# Mutating a nanobody against ribonuclease VapC

The target was VapC from Pseudomonadota, a ribonuclease of the kind found in bacterial toxin-antitoxin systems. The site was a mostly helical surface mixing hydrophobic and charged side chains.

Target sequence: MIVVDTSVWIFALRDVQRESVAKLHRATAQGKILLGDMVLLEVLRGAHDDRHATFLETHLRKYPIVPMMDDRLAVAAAANYRHLRARGITIRALADLIIATFCIEHGHMLLHDDRDFLPMAEYLGLQLA

Starting nanobody: EVQLVESGGGLVQPGRSLTLSCAASGFTFEFSAMGWYRQAPGKQRELVAAIFDGATLYADSVKGRFTISRDNAKNSIYLQMNSLRPEDTALYYCARISQLDLSEDYLYWGQGTQVTVSS

In silico complex, binder last:
């Protein structure tokens, strides 16, 4: 399956023409999209009010929504963080670390438009869509 | 090129109904959020209604009276306006919009169609 990062959702919801958004549309047609609950949180927190949040949520719920965090993932994400730190790389957004670790641990690809994921593809085996 | 053409405006008495139409071309209609905005003389343009993939949003001032709909096969959106009031008098614009930035950004506008509610 393909997990779609918040960065791609933001461009898609703004109707911006980008390769990542074109990939989202193709993967949607193939039924390959997973929406992580942390990604849902990041999109909805940007809404102007409850009415706008409901508008966005209704759209996003057409995709399967999965929880991204549990105790086992927390251990794996912490190990990934330390591994990157040992290479001089600090992941500043906890959400990016969790999203990437979820994809690695469940064998999912990540569709992103955020260069902050690139070290995790290079050193941790994150597969990119 | 993106084109949005509004129609269906006119002069009507209070309490009557109108249906506005907007025909769109030049983009992938089914992937775009669409909306209706209006601007009364001397006022700022305001969102009336938005629609994407079955999800709808309405301004408080029109909720329960107006209904937005879309037909992807015809590349069109509609605004059914019931129980019209003098304060609904405005130039109504069809827009291709950002779902994320409803109140601030709109990507393209039509020319507008005038609705005048007067006895």
């Amino acid at each position: 399956m393909i997990v779609v990062d918040t960065s791609v959702w933001i461009f898609a919801l703004r109707d911006v023409q980008r390769e990542s958004v074109a990939k989202l549309h193709r993967a949607t047609a193939q039924g390959k999209i997973l929406l992580g609950d942390m990604v849902l949180l990041e999109v909805l927190r940007g809404a102007h009010d409850d009415r706008h949040a409901t508008f966005l949520e209704t759209h996003l719920r057409k995709y399967p929504i999965v929880p991204m965090m549990d105790d086992r993932l927390a251990v794996a994400a912490a190990a990934n963080y330390r591994h990157l730190r040992a290479r001089g790389i600090t992941i500043r957004a906890l959400a990016d670390l969790i999203i990437a670790t979820f994809c690695i641990e469940h064998g999912h690809m990540l569709l992103h438009d955020d260069r902050d994921f690139l070290p995790m593809a290079e050193y941790l085996g994150l597969q990119l869509a | 090129e993106v084109q949005l053409v509004e129609s269906g405006g006119g002069l009507v008495q209070p309490g009557r109904s109108l249906t506005l139409s907007c025909a769109a071309s030049g983009f992938t209609f089914e992937f775009s959020a669409m909306g209706w905005y209006r601007q009364a003389p001397g006022k700022q343009r305001e969102l009336v209604a938005a629609i994407f993939d079955g999800a709808t949003l309405y301004a408080d001032s029109v909720k329960g009276r107006f209904t937005i709909s879309r037909d992807n096969a015809k590349n069109s959106i509609y605004l059914q306006m019931n129980s019209l009031r003098p304060e609904d008098t405005a130039l109504y614009y069809c827009a291709r919009i950002s779902q994320l930035d409803l109140s601030e950004d709109y990507l393209y506008w039509g020319q507008g169609t005038q609705v005048t509610v007067s006895s």

All structures, and all verdicts on whether a mutation helped binding, were computed rather than measured. Numbering is sequential along each chain, not by an antibody scheme.

In the starting model, the nanobody's CDR2 lay against target Arg51, Phe55 and His59, while CDR3 reached target Ile10, Leu13, Arg14 and Asp15. Each trial was built on and compared with the best design so far, called the baseline.

## Trial 1: F31G+S32N+I51E

In CDR1, Phe31 rested on target His25 and Ser32 hydrogen-bonded to target Asp15, while CDR2's Ile51 grazed target Phe55. The variant was predicted to associate less readily than the baseline.

It gave no reliable model of the complex. Losing an aromatic contact could have hurt, as could putting a charge at a hydrophobic position.

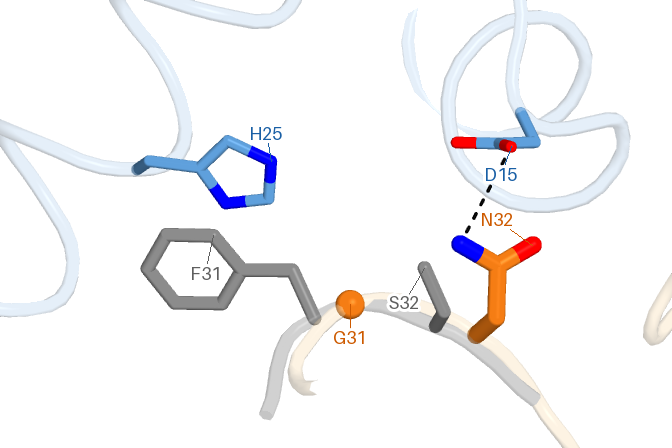
F31G and S32N near target Asp15 and His25, with old side chains gray, new ones orange and target residues blue. Dashes in these pictures mark polar contacts in a single prediction; the discussion ignores those that don't recur across predictions.

## Trial 2: R96Q+L102E

In CDR3, Arg96 formed a salt bridge with target Asp15, and Leu102 lay against target His52 and Phe55. Introducing these mutations lowered predicted affinity.

The new contacts were uncertain. Glutamine cannot supply arginine's charge, and glutamate is a poor substitute for leucine on an aromatic surface, so either may have been responsible.

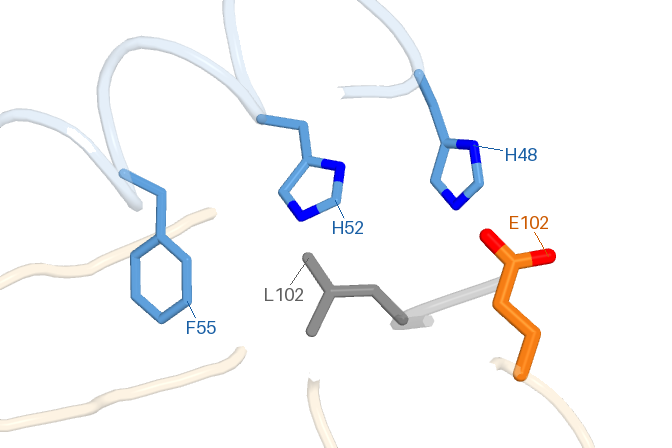
L102E overlaid on the baseline's pose, near target His48, His52 and Phe55.

## Trial 3: I51F+S103W

CDR2's Ile51 only brushed target Phe55, as CDR3's Ser103 did target His48. The computed effect of making both aromatic was a reduction in binding.

No dependable pose emerged. The rings may have been too bulky, but the slight original contacts explained little.

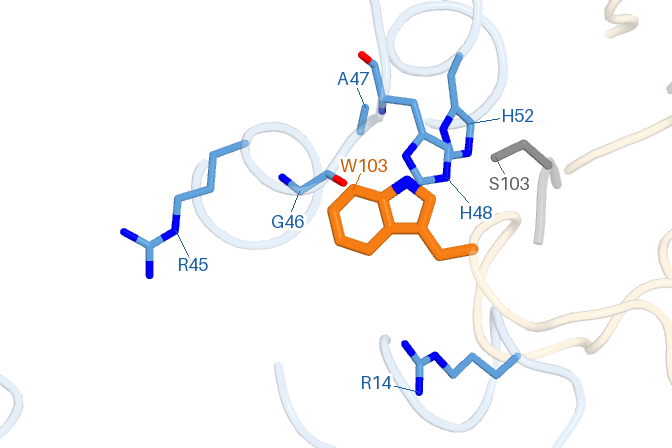
S103W overlaid on the baseline's pose, near target Arg14, His48 and His52.

## Trial 4: F52M+S98N

CDR2's Phe52 sat against target His59, and CDR3's Ser98 against target Arg14. This variant was predicted to associate far more readily and became the baseline.

Both new residues kept the same partners. Binder Asp53 gained packing and a hydrogen bond with target His59, while binder Asp101 lost its salt bridge to target Arg14. Flexible methionine may have let CDR2 settle closer than a rigid ring allowed, though neither mutation was tested alone.

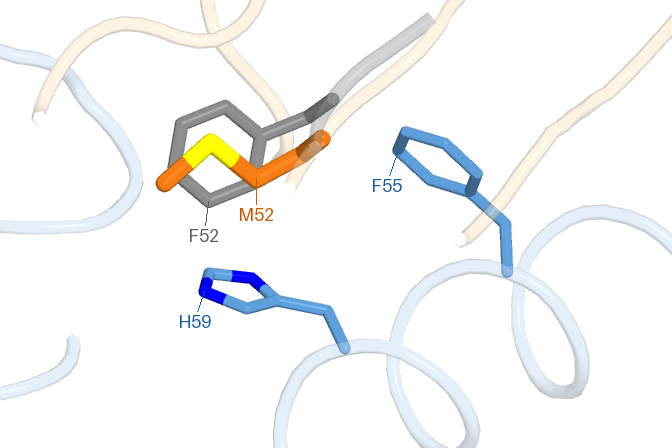
F52M beside target Phe55 and His59.

## Trial 5: M52L+L100Y

Binder Met52 touched target His59, and CDR3's Leu100 nestled among target Ile10, Leu13, Arg14 and Leu56. Introducing the pair sharply lowered predicted affinity.

Leu52 kept its partner. Tyr100 extended its reach to target Val43 and Gly46, hydrogen-bonding to the Val43 backbone, and binder Asp101 regained its salt bridge. However, binder Ala50 lost its packing against target Phe55, and target His59 lost packing from binder Asp53 and a hydrogen bond from binder Gln99. Accommodating tyrosine may have pulled the neighboring patch out of register.

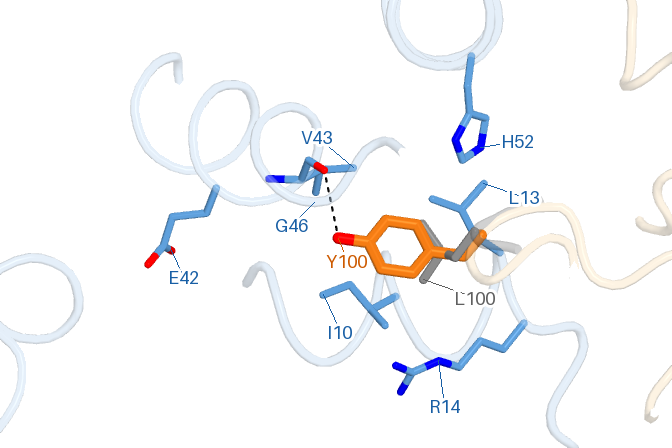
L100Y among target Ile10, Leu13, Arg14, Val43 and Gly46.

## Trial 6: M52L+L100Y+E104P

Binder Met52 contacted target His59, Leu100 occupied the patch around target Leu13, and CDR3's Glu104 had no consistent partner. The computed effect was a large reduction in binding.

Unlike trial 5, this gave no trustworthy pose. Proline restricts the backbone and may have made it harder for CDR3 to adjust.

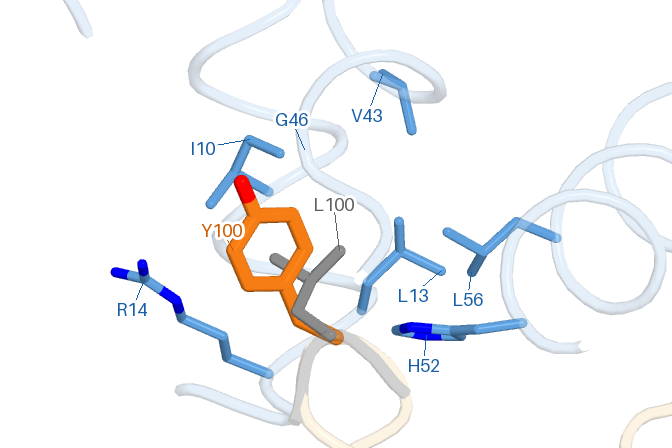
L100Y near target Ile10, Leu13, Arg14 and Leu56.

## Trial 7: F31Q+D53N+L107N

Binder Phe31 lay on target His25, and binder Asp53 hydrogen-bonded to target His59 and paired with target Lys62. CDR3's Leu107 had no lasting contact in this baseline. The variant was predicted to associate much less readily.

Its placement was unresolved. Removing both an aromatic ring and the charge behind a salt bridge was a plausible cause.

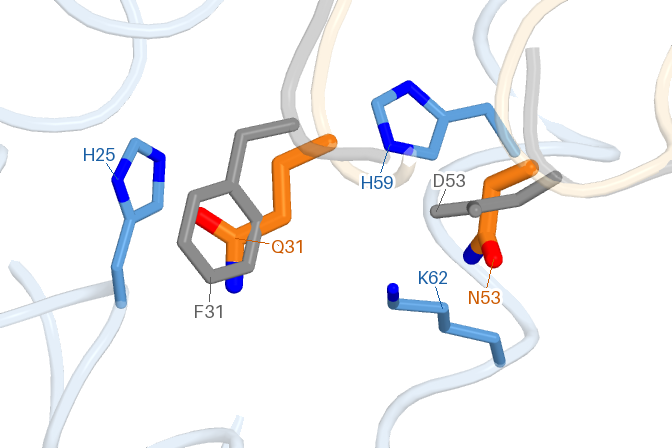
D53N and F31Q overlaid on the baseline's pose, near target His25, His59 and Lys62.

## Trial 8: A55L+A59Q

In CDR2, Ala55 fitted against target Phe55, Thr58 and His59, while Ala59 skimmed target Arg51. Enlarging both greatly lowered predicted affinity.

The complex could not be modelled reliably. An alanine so close to a helix probably left little room for leucine, although A59Q may also have contributed.

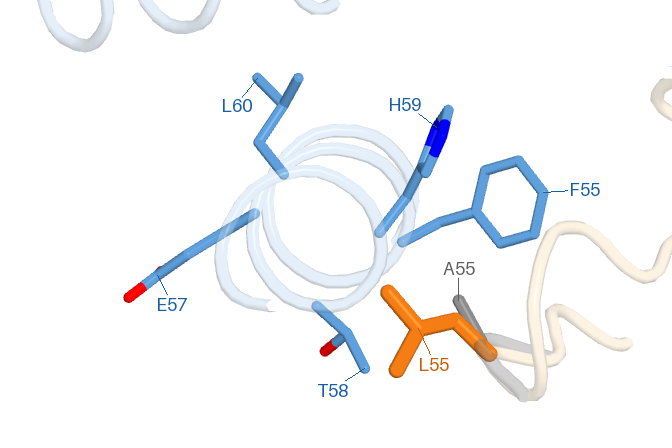
A55L overlaid on the baseline's pose, near target Phe55, Thr58 and His59.

## Trial 9: M52L+L100Y+L107A

Binder Met52 and Leu100 engaged target His59 and the Leu13 patch respectively, whereas binder Leu107 lacked a steady partner. The effect on modelled binding was a steep reduction.

No convincing pose was found. Trimming Leu107 apparently did nothing to relieve the difficulty seen with M52L+L100Y.

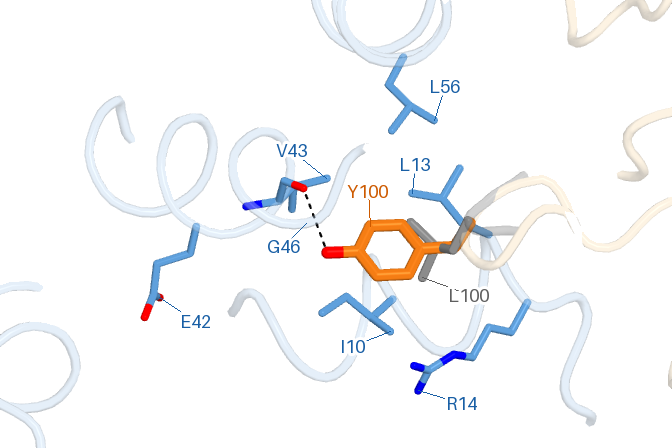
L100Y near target Ile10, Leu13, Glu42 and Val43.

## Trial 10: A55V+Q99Y

Binder Ala55 faced the helix carrying target Phe55. CDR3's Gln99 touched target Leu13 and Phe55, hydrogen-bonded to target His59, and used its backbone to bond with target Leu13 and His52. The variant was predicted to associate far less readily than the baseline.

Its contacts could not be established. Both mutations added bulk beside target Phe55, so crowding was a reasonable suspicion.

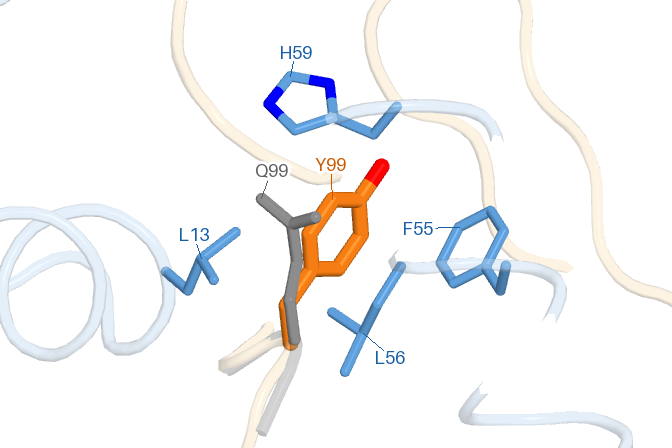
Q99Y near target Leu13, Phe55, Leu56 and His59.

## Trial 11: S32H+T56N+L57M

Binder Ser32 hydrogen-bonded to target Asp15. In CDR2, Thr56 grazed target Phe55, and Leu57 leaned on target Arg51 and Phe55. Introducing these mutations strongly lowered predicted affinity.

The pose was uncertain. Histidine may not have fitted serine's small space, or methionine may have packed less snugly than leucine.

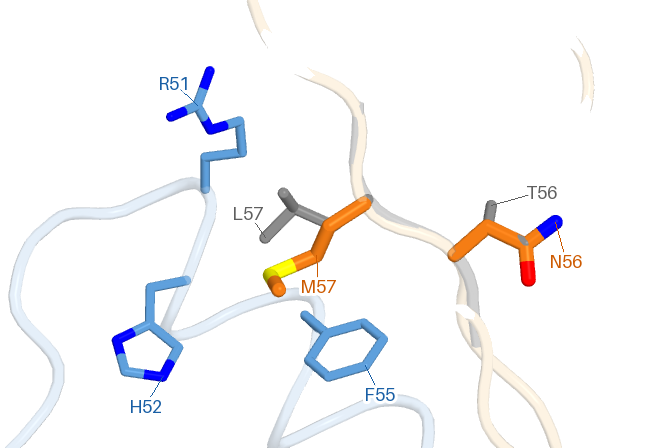
L57M and T56N overlaid on the baseline's pose, near target Arg51, His52 and Phe55.

## Trial 12: Y58F+I97M+L100Y

CDR2's Tyr58 made a backbone hydrogen bond to target Arg51. In CDR3, Ile97 lightly touched target Leu13 and Asp15, and Leu100 filled the adjoining hydrophobic patch. The computed effect was a large reduction in binding.

There was no reliable structure to inspect. Phenylalanine could in principle keep a backbone bond, so altered CDR3 packing seemed the likelier cause.

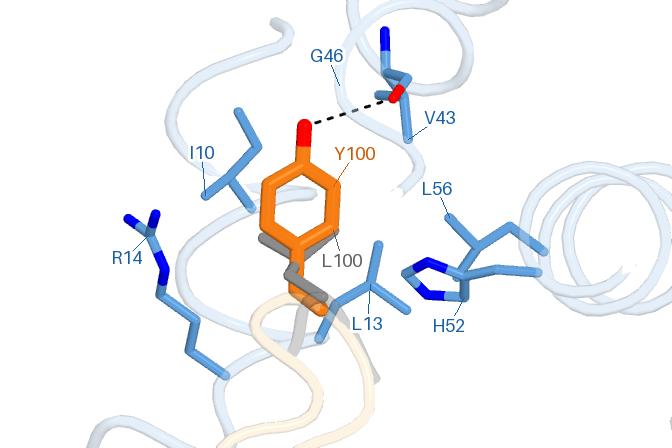
L100Y near target Leu13, Arg14, His52 and Leu56.

## Trial 13: M52L+D53W+A59Q

Binder Met52 and Asp53 both contacted target His59, with Asp53 also bridging to target Lys62. Binder Ala59 just reached target Arg51. The variant was expected to associate much less readily.

No clear binding mode emerged. Replacing a small, charged residue with tryptophan may have cost both polar pairing and fit.

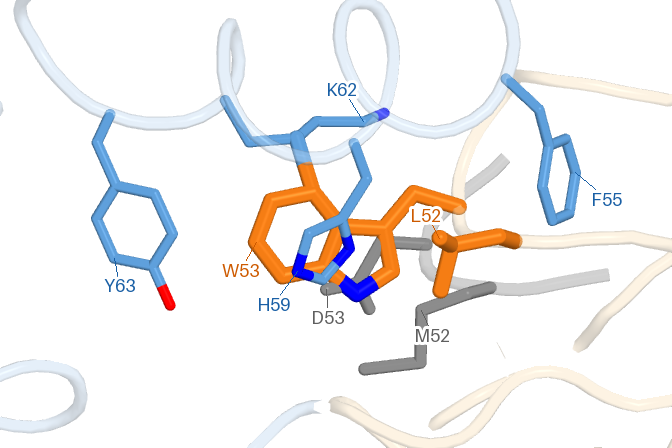
D53W and M52L near target Phe55, His59, Lys62 and Tyr63.

## Trial 14: M52Y+D53L+D101N

Binder Met52 and Asp53 shared target His59, while CDR3's Asp101 made only glancing contact with target His52. Introducing the three mutations greatly lowered predicted affinity.

The geometry was again unresolved. Leucine cannot reproduce aspartate's polar bonds, and returning a ring to binder position 52 may have undone the fit gained in trial 4.

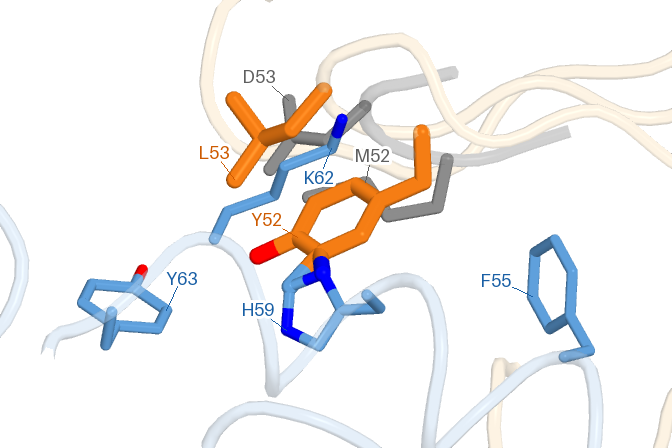
D53L and M52Y near target Phe55, His59, Lys62 and Tyr63.

## Trial 15: M52L+Q99A+L100Y

Binder Met52 touched target His59, Gln99 spanned target Leu13, His52, Phe55 and His59, and Leu100 sat in the patch around target Leu13. The computed effect on binding was an improvement, and this variant became the baseline.

Ala99 gave up target Phe55 and His59 but kept both backbone hydrogen bonds, and Leu52 now touched both of those rings. Tyr100 lay on target Ile10, Leu13 and Arg14 with a backbone bond to target His52, and did not engage target Val43. Binder Asp101 regained target Arg14 and added a backbone bond to target His48. Binder Ser32 lost its bond to target Asp15, and binder Asp53 its packing on target His59.

Only Q99A separated this variant from trial 5, so it made the difference in this background. Shortening that side chain probably gave Leu52 and Tyr100 room to settle together.

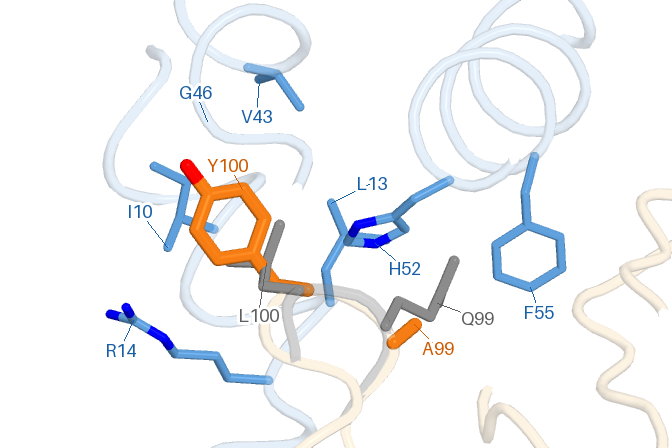
L100Y and Q99A near target Ile10, Leu13, Arg14, His52 and Phe55.

## What this target wants from a binder

The best design came from trial 15 and carried F52L+S98N+Q99A+L100Y. It had a confidently modelled interface and was predicted to bind far better than the start.

Final nanobody: EVQLVESGGGLVQPGRSLTLSCAASGFTFEFSAMGWYRQAPGKQRELVAAILDGATLYADSVKGRFTISRDNAKNSIYLQMNSLRPEDTALYYCARINAYDLSEDYLYWGQGTQVTVSS

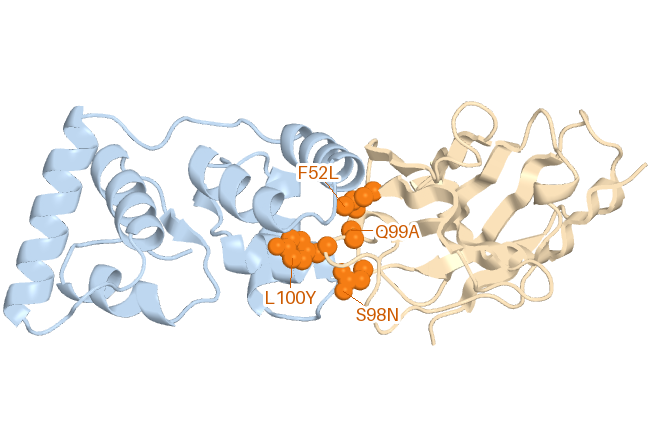
The whole final complex, with the target pale blue, the binder pale orange and side chains that differ from the start as orange spheres.

In CDR2, the predictions favored compact hydrophobic side chains over target Phe55: Ala50, Leu52, Ala55 and Leu57. In CDR3, they favored a small residue at 99, with backbone bonds to target Leu13 and His52, beside a large one at 100 covering target Ile10, Leu13 and Arg14. Binder Leu52 and Tyr100 were favored only together with Ala99.

Polar contacts surrounded this core: binder Asp53 with target His59, binder Asp60 and the Tyr58 backbone with target Arg51, binder Arg96 with target Asp15, and binder Asn98 and Asp101 with target Arg14. Binder Phe31 also stayed on target His25.

The predictions disfavored variants that enlarged binder positions 55 or 99, removed the charge at 53 or 96, dropped the ring at 31, or put glutamate at 51 or 102. Those changes always came with others, so each is a caution rather than an isolated effect.